Engineer: An exposed phenylalanine, near the start of the target's first helix, stands out at this site. The target is a nucleotidyl transferase AbiEii/AbiGii toxin family protein from Ignavibacteria, possibly one domain of it. The binder is a nanobody, and both chains are numbered sequentially from their first residue.

Target sequence: MEDLFSKFLELTKELKNQQVEYVLIGGMAINLHGFARNTEDIDLFVQPDELNIEKLRTALFNVFHDEQLEEITINELEKYSVIRYGSEFGFFIDLITRIGEKFNYEDLRWNEMKIDDCVIRVADVETLYKLKEKTYREIDAMDLRFLQMKMKNKND

Starting nanobody sequence: EVQLVESGGGVVQPGGSLRLSCAASGSLRHVLVRAWYRQAPGKQRELVALILITGRTESADSVKGRFTISRVNAKDTVYLQMNSLRPEDTALYYCYMNKFSGTDLIEYWGQGTLVTVSS

Predicted complex (target, then binder):
């Protein structure tokens, strides 16, 4: 079984190859900072412009080869602040463009972390703390939307 | 099944030095955190030092400047160099490593090696 971390590294290499503007946040970012915890997902905060989302779709398709990735558009990201893609490997990719009224891509502080031949943009600890404080209410609302999308995908 | 095996513990005088080592019995890929923890009698287990997959290290304030964690490149061996030892460093020292298996973070603990600092 392909594990989450191996697939995560493959994704980050492709994100760099396609020059996608993103910052890793959430549980995987917390793990990379050294706080042990399970995670079912890879949370990417992405710059919400059409060119960047086009690059993002290309990067995701090159890793997952899934036609459902065509549904990730700037229009959908304008409707929803978070979109979840369920991979066939049993984990999710969360694509986030805003959190609350105050957090946009430009507000994130990040550092590059090098792992093997991968260079990964990872939110710093202070940014992760601020996002955690702001996301608990919006995550509740977005979970219902994600569950609806997930049930639709499984019924297909 | 991977097992962590510590060595290097013993009895040492205050001000002395010890080097602990920890080896994994099998191959571990993409270990996220390698660490040393310690537990003194009657106390909770506490983090001593860690080294991340990125190579970044961190140490508890109580040992900063005296203890150094390191690892050999591309190997599953981790070391703890302990200098200027004090009686309060007396504890059972545990090796810790983690990695993902699927979406689960799996934790590995050694059985521990005893360090005693006394005259």
């Amino acid at each position: 079984m392909e594990d989450l971390f191996s697939k995560f590294l493959e994704l980050t290499k492709e994100l760099k190859n396609q020059q996608v503007e993103y910052v890793l946040i959430g549980g995987m970012a917390i793990n990379l900072h050294g706080f042990a915890r399970n995670t079912e997902d890879i949370d990417l905060f992405v710059q919400p412009d059409e060119l960047n989302i086009e690059k993002l779709r290309t990067a995701l398709f090159n890793v997952f080869h899934d036609e459902q990735l065509e549904e990730i558009t700037i229009n959908e990201l304008e409707k929803y602040s978070v979109i979840r893609y369920g991979s066939e490997f049993g984990f999710f990719i969360d694509l986030i463009t805003r959190i609350g009224e105050k957090f946009n891509y430009e507000d994130l502080r990040w550092n590059e972390m090098k792992i093997d031949d991968c260079v990964i943009r990872v939110a710093d600890v202070e940014t992760l703390y601020k996002l955690k404080e702001k996301t608990y209410r919006e995550i509740d609302a977005m979970d219902l939307r994600f569950l609806q999308m997930k049930m639709k995908n499984k019924n297909d | 099944e991977v097992q962590l095996v510590e060595s290097g513990g013993g009895v040492v005088q205050p001000g002395g030095s010890l080097r602990l080592s920890c080896a994994a019995s099998g191959s571990l890929r993409h270990v996220l955190v390698r660490a040393w923890y310690r537990q003194a009698p009657g106390k909770q287990r506490e983090l001593v030092a860690l080294i991340l997959i990125t190579g970044r290290t961190e140490s508890a304030d109580s040992v900063k400047g005296r203890f150094t964690i390191s690892r050999v490149n591309a190997k599953d061996t981790v070391y703890l160099q302990m200098n200027s030892l004090r009686p309060e460093d007396t504890a059972l020292y545990y090796c810790y490593m983690n990695k993902f298996s699927g979406t689960d973070l799996i934790e590995y603990w050694g059985q521990g090696t005893l360090v005693t600092v006394s005259s």

What holds that phenylalanine at the outset?

Analyst: It is Phe5 of the target. In the starting model the nanobody surrounds it with His30 and Leu32 from CDR1, Ile53 from CDR2 and Phe100 from CDR3. Nearby, CDR2 also reaches target Met113 and Ile115, while CDR3 runs along the loop from Gly34 to Thr39. Every effect on binding discussed here comes from a structure-prediction model's assessment of the interface; the structures are modelled too, and nothing has been measured.

Engineer: Start with CDR1, where Val33 packs on target Gly34. What does Val33→Thr do?

Analyst: The predicted effect is positive, so this variant becomes the parent sequence. The contacts do not explain the gain: valine's contact with Gly34 goes, and Thr33 has no steady target contact in its place. Threonine is similar in size but more polar, which evidently costs nothing here.

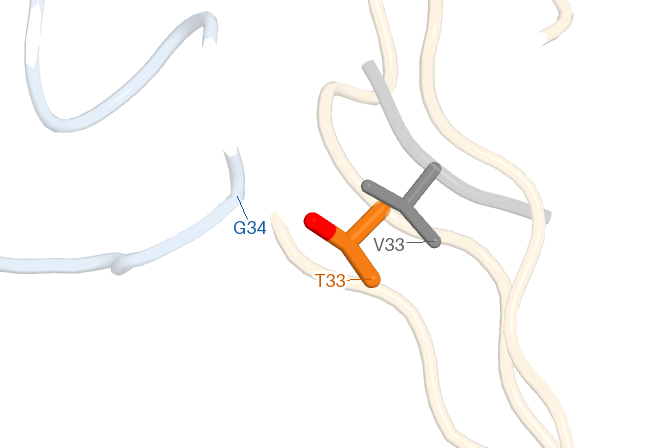
Close-up of Val33→Thr beside target Gly34, with the old side chain in gray, the new one in orange and the target residue in blue. Each close-up shows one of several predicted models, with close polar atoms joined by dashes; the description keeps to bonds found in a majority of the models.

Engineer: Next is Thr33→Val/Thr103→Ile/Asp104→Glu, which puts valine back in CDR1 and changes two neighbors in CDR3.

Analyst: This variant is predicted to impair binding, and the parent sequence stays. Thr103 had a backbone-to-backbone hydrogen bond with target Thr39 and packed on Glu40. Ile103 keeps Glu40 and adds Phe91, but the hydrogen bond disappears, which may be part of the cost. Residue 104 only grazes Asn38 either way, and Val33 makes no steady contact. The three edits cannot be separated.

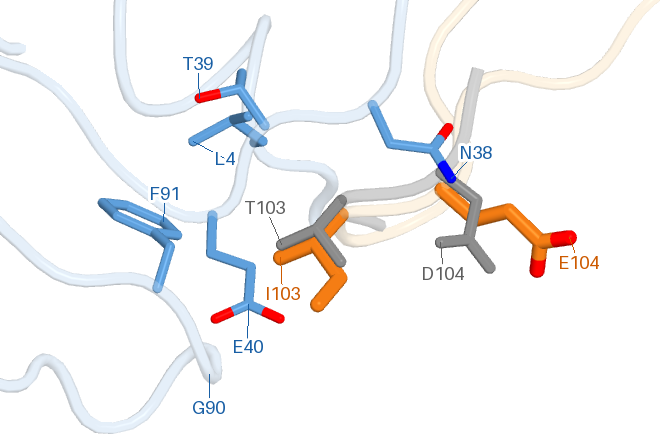
Close-up of Thr103→Ile and Asp104→Glu, with target residues including Asn38, Thr39, Glu40 and Phe91.

Engineer: What about Arg29→Val/Leu52→Gly/Thr54→Met, one edit in CDR1 and two in CDR2?

Analyst: Computed binding goes down sharply, and the model no longer places the nanobody with confidence. In the parent sequence, Leu52 packs on target Gly34, Thr54 packs on Met113 and Ile115, and Arg29 only brushes Ser6. Glycine has no side chain to replace leucine's contact, a plausible contributor, though nothing here isolates it from the other two edits.

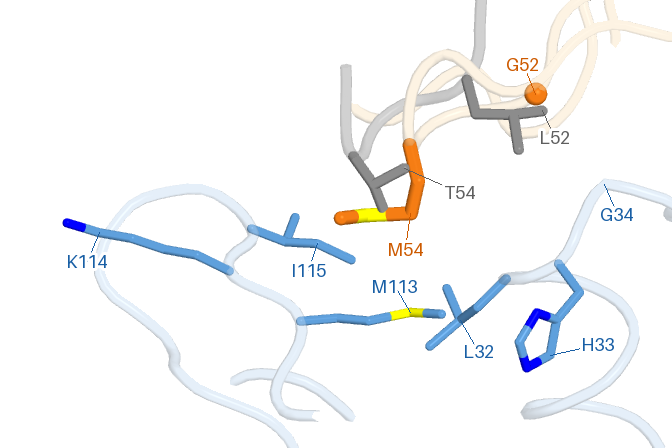
Close-up of Leu52→Gly and Thr54→Met, with target residues including Gly34, Met113 and Ile115.

Engineer: Now Leu32 in CDR1, which lies against target Phe5. What happens with Leu32→His?

Analyst: It is predicted to diminish binding by a large margin, again without a reliable pose. Leucine offers Phe5 a flexible, greasy side chain; histidine brings a rigid ring. That change of shape may be the trouble, but with no dependable model the lost contacts cannot be traced.

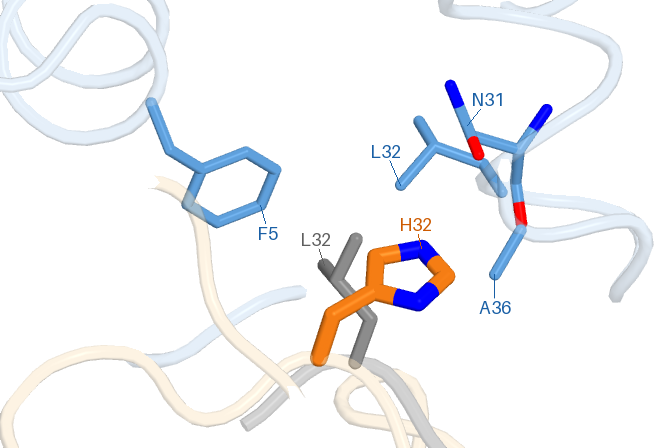
Close-up of Leu32→His, with target residues including Phe5 and Asn31.

Engineer: And Leu32→Tyr, a larger ring with a hydroxyl group?

Analyst: This variant is predicted to bind much more weakly, and the parent sequence keeps its leucine. Tyrosine could in principle stack on Phe5, yet the model finds no trustworthy placement. The ring is bulkier than leucine, so poor fit is a reasonable inference.

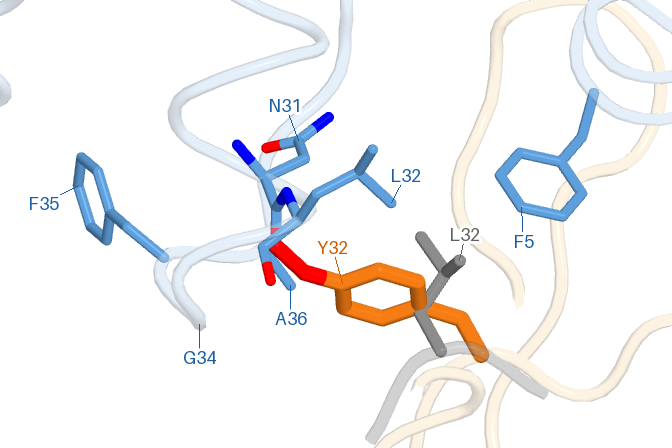
Close-up of Leu32→Tyr, with target residues including Phe5, Asn31 and Phe35.

Engineer: Then Leu32→Gln, which is polar but has no ring?

Analyst: Predicted binding is essentially unchanged, so the edit is not carried forward. Gln32 still packs on Phe5 and adds a hydrogen bond to target Asn31. Its flexible chain is close to leucine in size, which probably lets it occupy the same place; polarity alone does not seem to be a problem here.

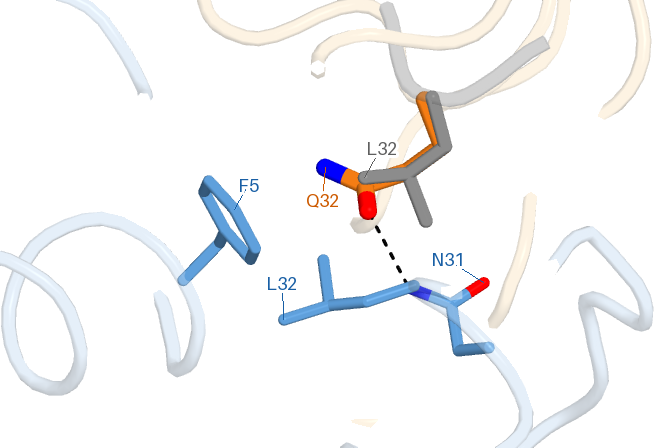
Close-up of Leu32→Gln, with target Phe5, Asn31 and Leu32.

Engineer: Consider His30→Tyr/Arg56→Glu/Lys99→Arg, with one edit in each CDR.

Analyst: The computed effect is about neutral, and the parent sequence stands. His30 packs on target Phe5, Ser6 and Leu9 and hydrogen-bonds to Asp116; Tyr30 keeps only Phe5 and Leu9. In CDR2, Arg56 sits near the like-charged Lys150, whereas Glu56 forms a salt bridge with it. Residue 99 has no steady contact before or after. The hydrogen bond between the backbones of Thr103 and target Thr39 is also lost, so gains and losses may simply offset each other.

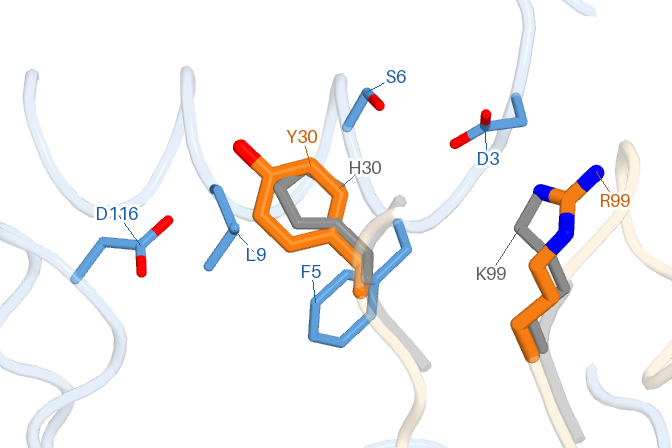
Close-up of His30→Tyr and Lys99→Arg, with target residues including Phe5, Leu9 and Asp116.

Engineer: Thr54→Ser is a smaller step in CDR2. How does it fare?

Analyst: No real change is predicted, and threonine remains. Thr54 packs on target Met113 and Ile115; the smaller serine keeps Met113 but gives up Ile115, plausibly because it lacks threonine's methyl group. Elsewhere, Glu58 gains a contact with Lys150 while His30 loses Ser6.

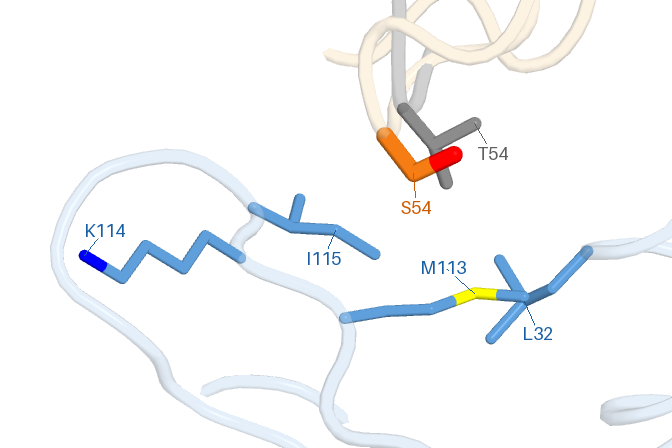
Close-up of Thr54→Ser, with target residues including Met113 and Ile115.

Engineer: Now a combination across all three CDRs: His30→Tyr/Thr54→Asn/Thr103→Asn.

Analyst: The variant is predicted to bind more tightly and becomes the new parent sequence. Tyr30 packs on target Phe5, Leu9 and Ile115 and this time keeps the hydrogen bond to Asp116. Asn54 holds Met113 but not Ile115. In CDR3, the Asn103 side chain hydrogen-bonds to the backbone of Phe89 and Gly90, replacing Thr103's backbone bond with Thr39 and its packing on Glu40. Asparagine's polar amide suits exposed backbone, but the gain belongs to the three edits together.

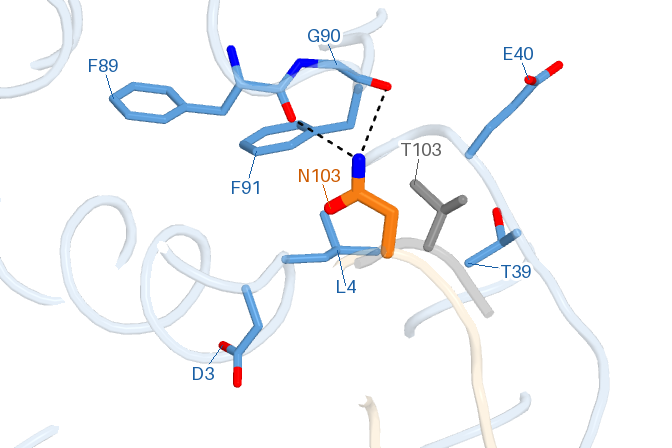
Close-up of Thr103→Asn, with target residues including Thr39, Glu40, Phe89 and Gly90.

Engineer: Asn103→Ser tests that CDR3 position alone. What is the result?

Analyst: It is predicted to impair binding, so Asn103 stays. Serine loses the hydrogen bonds to the backbone of Phe89 and Gly90 and packs on Glu40 instead. Its shorter side chain probably falls short of that backbone. The hydrogen bond between Asp104 and target Asn38 goes as well.

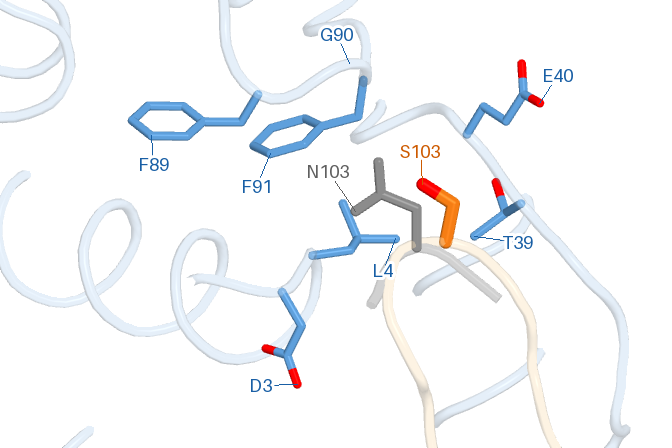
Close-up of Asn103→Ser, with target residues including Glu40, Phe89 and Gly90.

Engineer: Phe100, also in CDR3, packs on target Leu4, Phe5 and Met28. What does Phe100→Val do?

Analyst: Computed binding drops steeply, and the parent sequence is kept. Val100 only skims Asp3, Leu4, Phe5 and Asn31. Valine is greasy but much smaller than phenylalanine, so it probably cannot fill the same space. Tyr30 also loses its hydrogen bond to Asp116.

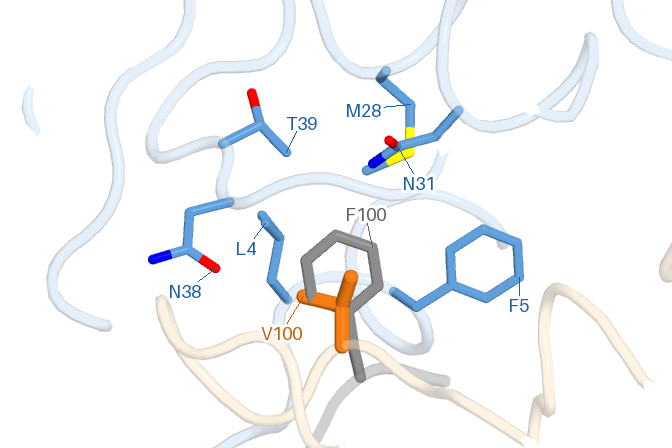
Close-up of Phe100→Val, with target residues including Leu4, Phe5 and Met28.

Engineer: Leu32→Ala/Phe100→Thr/Asn103→Gln changes three contact residues at once. How does it compare?

Analyst: The predicted effect is strongly negative, with no dependable pose. Alanine and threonine both shrink side chains that pack on Phe5, a likely weakness. Gln103 replaces the asparagine that bonds to the backbone of Phe89 and Gly90, but its own share of the loss cannot be judged.

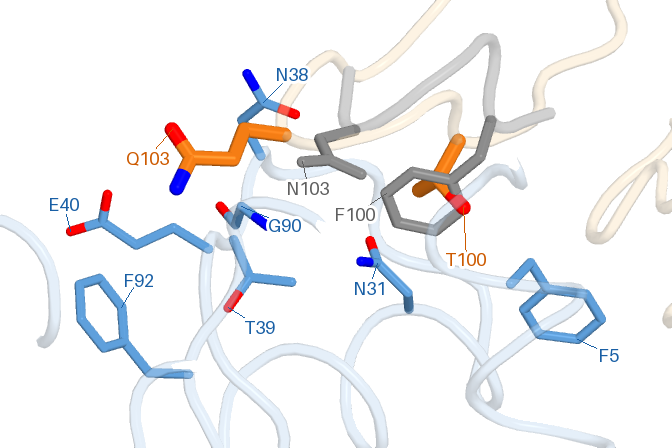
Close-up of Phe100→Thr and Asn103→Gln, the variant laid onto the earlier design's pose, with target residues including Phe5, Thr39 and Gly90.

Engineer: Back to CDR1 for Leu32→Phe, which is fully greasy and larger than leucine.

Analyst: This edit is predicted to weaken binding greatly, and Leu32 remains. The contact count misleads here: Phe32 touches target Phe5, Met28, Asn31 and Leu32, more than leucine does. However, Phe100 loses its packing on Phe5, so the bulky new ring may be crowding it out.

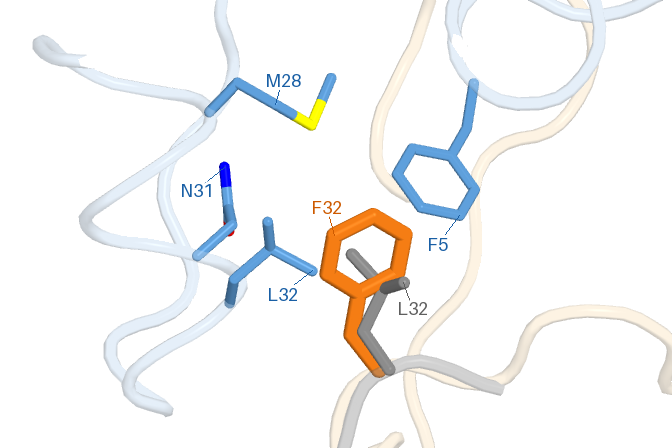
Close-up of Leu32→Phe, with target Phe5, Met28, Asn31 and Leu32.

Engineer: Gly102 in CDR3 pairs with target Leu4, backbone to backbone. What about Gly102→Tyr?

Analyst: Binding is predicted to be weaker, so glycine stays. Tyr102 keeps the hydrogen bond with Leu4 and even adds packing on Met1. What goes missing is the hydrogen bond between Asp104 and target Asn38; the large side chain may disturb the loop, though the contacts give only a partial explanation.

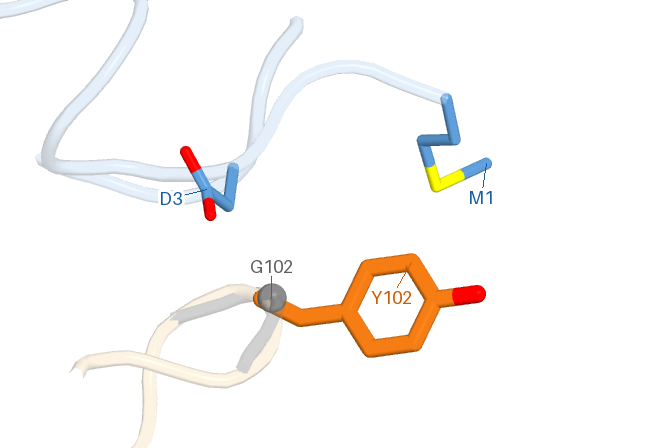
Close-up of Gly102→Tyr, with target Met1 and Asp3.

Engineer: Asn98, at the start of CDR3, barely meets target Ala36. What does Asn98→Phe do?

Analyst: It is predicted to boost binding, and this variant becomes the parent sequence. Phe98 packs on target Asn31, Gly34, Phe35 and Ala36, where a large aromatic surface seems to suit the site. Around it, Thr33 now packs on Gly34, and Lys64 in the framework hydrogen-bonds to the backbone of Asn153. The Asp104 bond to Asn38 is lost, evidently without cancelling the gain.

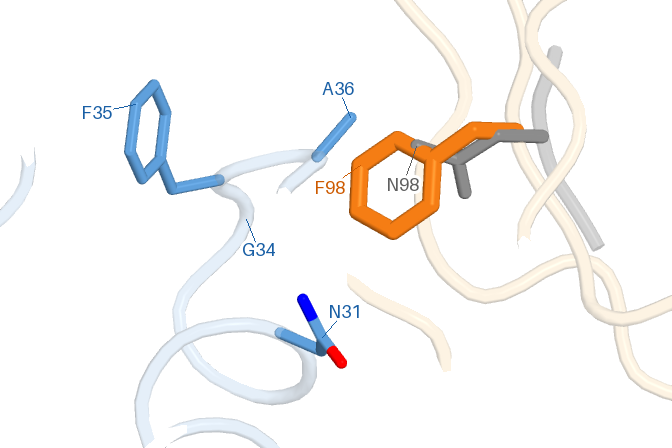
Close-up of Asn98→Phe, with target Asn31, Gly34, Phe35 and Ala36.

Engineer: Next, Ile53→Gln/Tyr96→Leu/Asn103→Leu, one edit in CDR2 and two in CDR3.

Analyst: Computed binding falls by a wide margin, and the pose is unreliable. Ile53 packs on target Phe5 and Ile115, Tyr96 only grazes Ala36, and the Asn103 side chain bonds to the backbone of Leu4, Phe89 and Gly90. Leucine cannot make those hydrogen bonds, a probable part of the loss, but the edits are not separated.

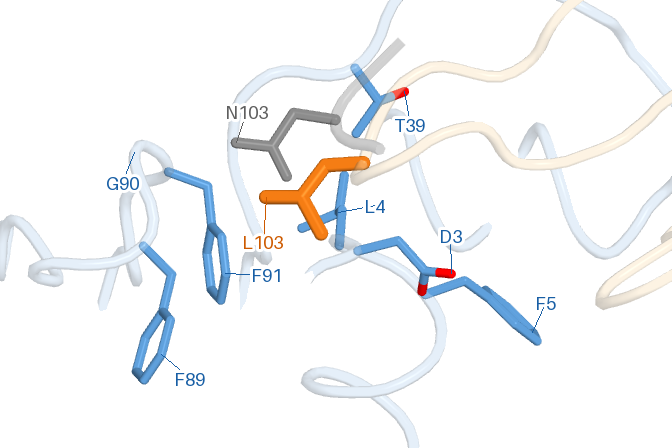
Close-up of Asn103→Leu, the variant laid onto the earlier design's pose, with target residues including Leu4, Phe89 and Gly90.

Engineer: Phe98→Leu keeps that position greasy but removes the ring. What follows?

Analyst: The variant is predicted to bind far more weakly, so Phe98 stays. Leu98 retains only Ala36, losing Asn31, Gly34 and Phe35. Thr33 also loses Gly34, and Leu105 loses Ala36. The smaller side chain without a ring probably covers too little of this surface.

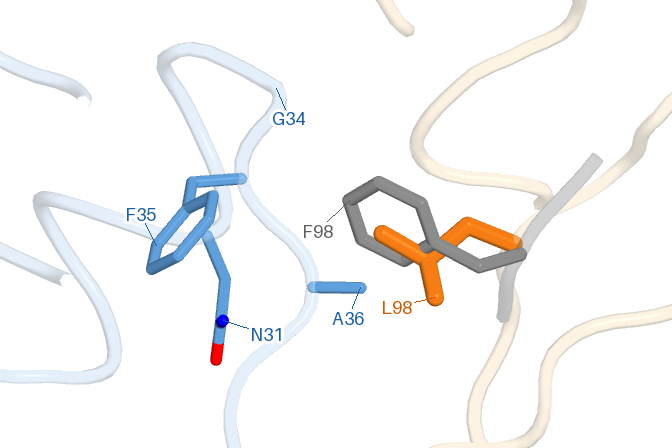
Close-up of Phe98→Leu, with target Asn31, Gly34, Phe35 and Ala36.

Engineer: Which sequence stands at the end?

Analyst: The best is the Asn98→Phe variant, which also carries Val33→Thr, His30→Tyr, Thr54→Asn and Thr103→Asn. It is predicted to bind much more tightly than the starting design, with a confidently modelled interface.

Final nanobody sequence: EVQLVESGGGVVQPGGSLRLSCAASGSLRYVLTRAWYRQAPGKQRELVALILINGRTESADSVKGRFTISRVNAKDTVYLQMNSLRPEDTALYYCYMFKFSGNDLIEYWGQGTLVTVSS

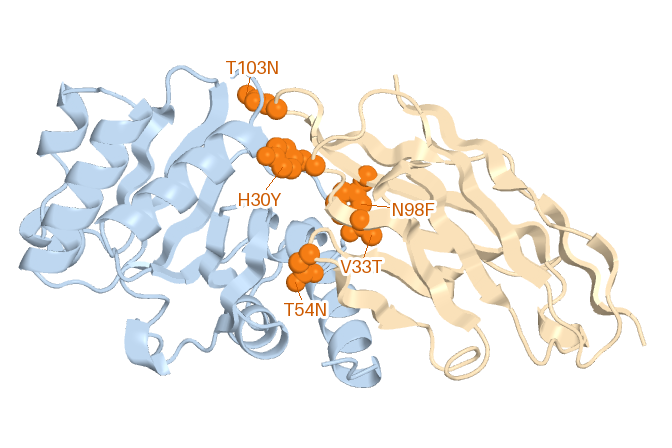
The whole final complex, with the target in pale blue, the binder in pale orange and the side chains that differ from the start as orange spheres.

Engineer: So what does this target want from a binder?

Analyst: The predictions favor a greasy core around target Phe5, closely fitted rather than merely large. Position 100 wants phenylalanine; valine alone loses heavily. Position 32 wants a flexible, mid-sized side chain: leucine or, in an earlier parent sequence, glutamine, but not the rings of histidine, tyrosine or phenylalanine. Position 98 wants an aromatic ring over Gly34 to Ala36, since both asparagine and leucine do worse than phenylalanine.

Position 103 favors asparagine, whose side chain reaches the target's exposed backbone; serine is worse, while glutamine and leucine were tried only alongside other edits. Glycine is preferred over tyrosine at 102, where the backbone pairs with Leu4. Threonine at 33 is favored over valine, for reasons the contacts leave open.

Other lessons are softer. Tyr30 and Asn54 arrive with Asn103, so their separate worth is unknown, and position 54 tolerates serine with little change. Leu52 and Ile53 make greasy contacts that look worth keeping, but they were changed only in combinations. Above all, the predictions advise against shrinking the side chains at 98 and 100, or forcing a ring into 32, even when it adds contacts.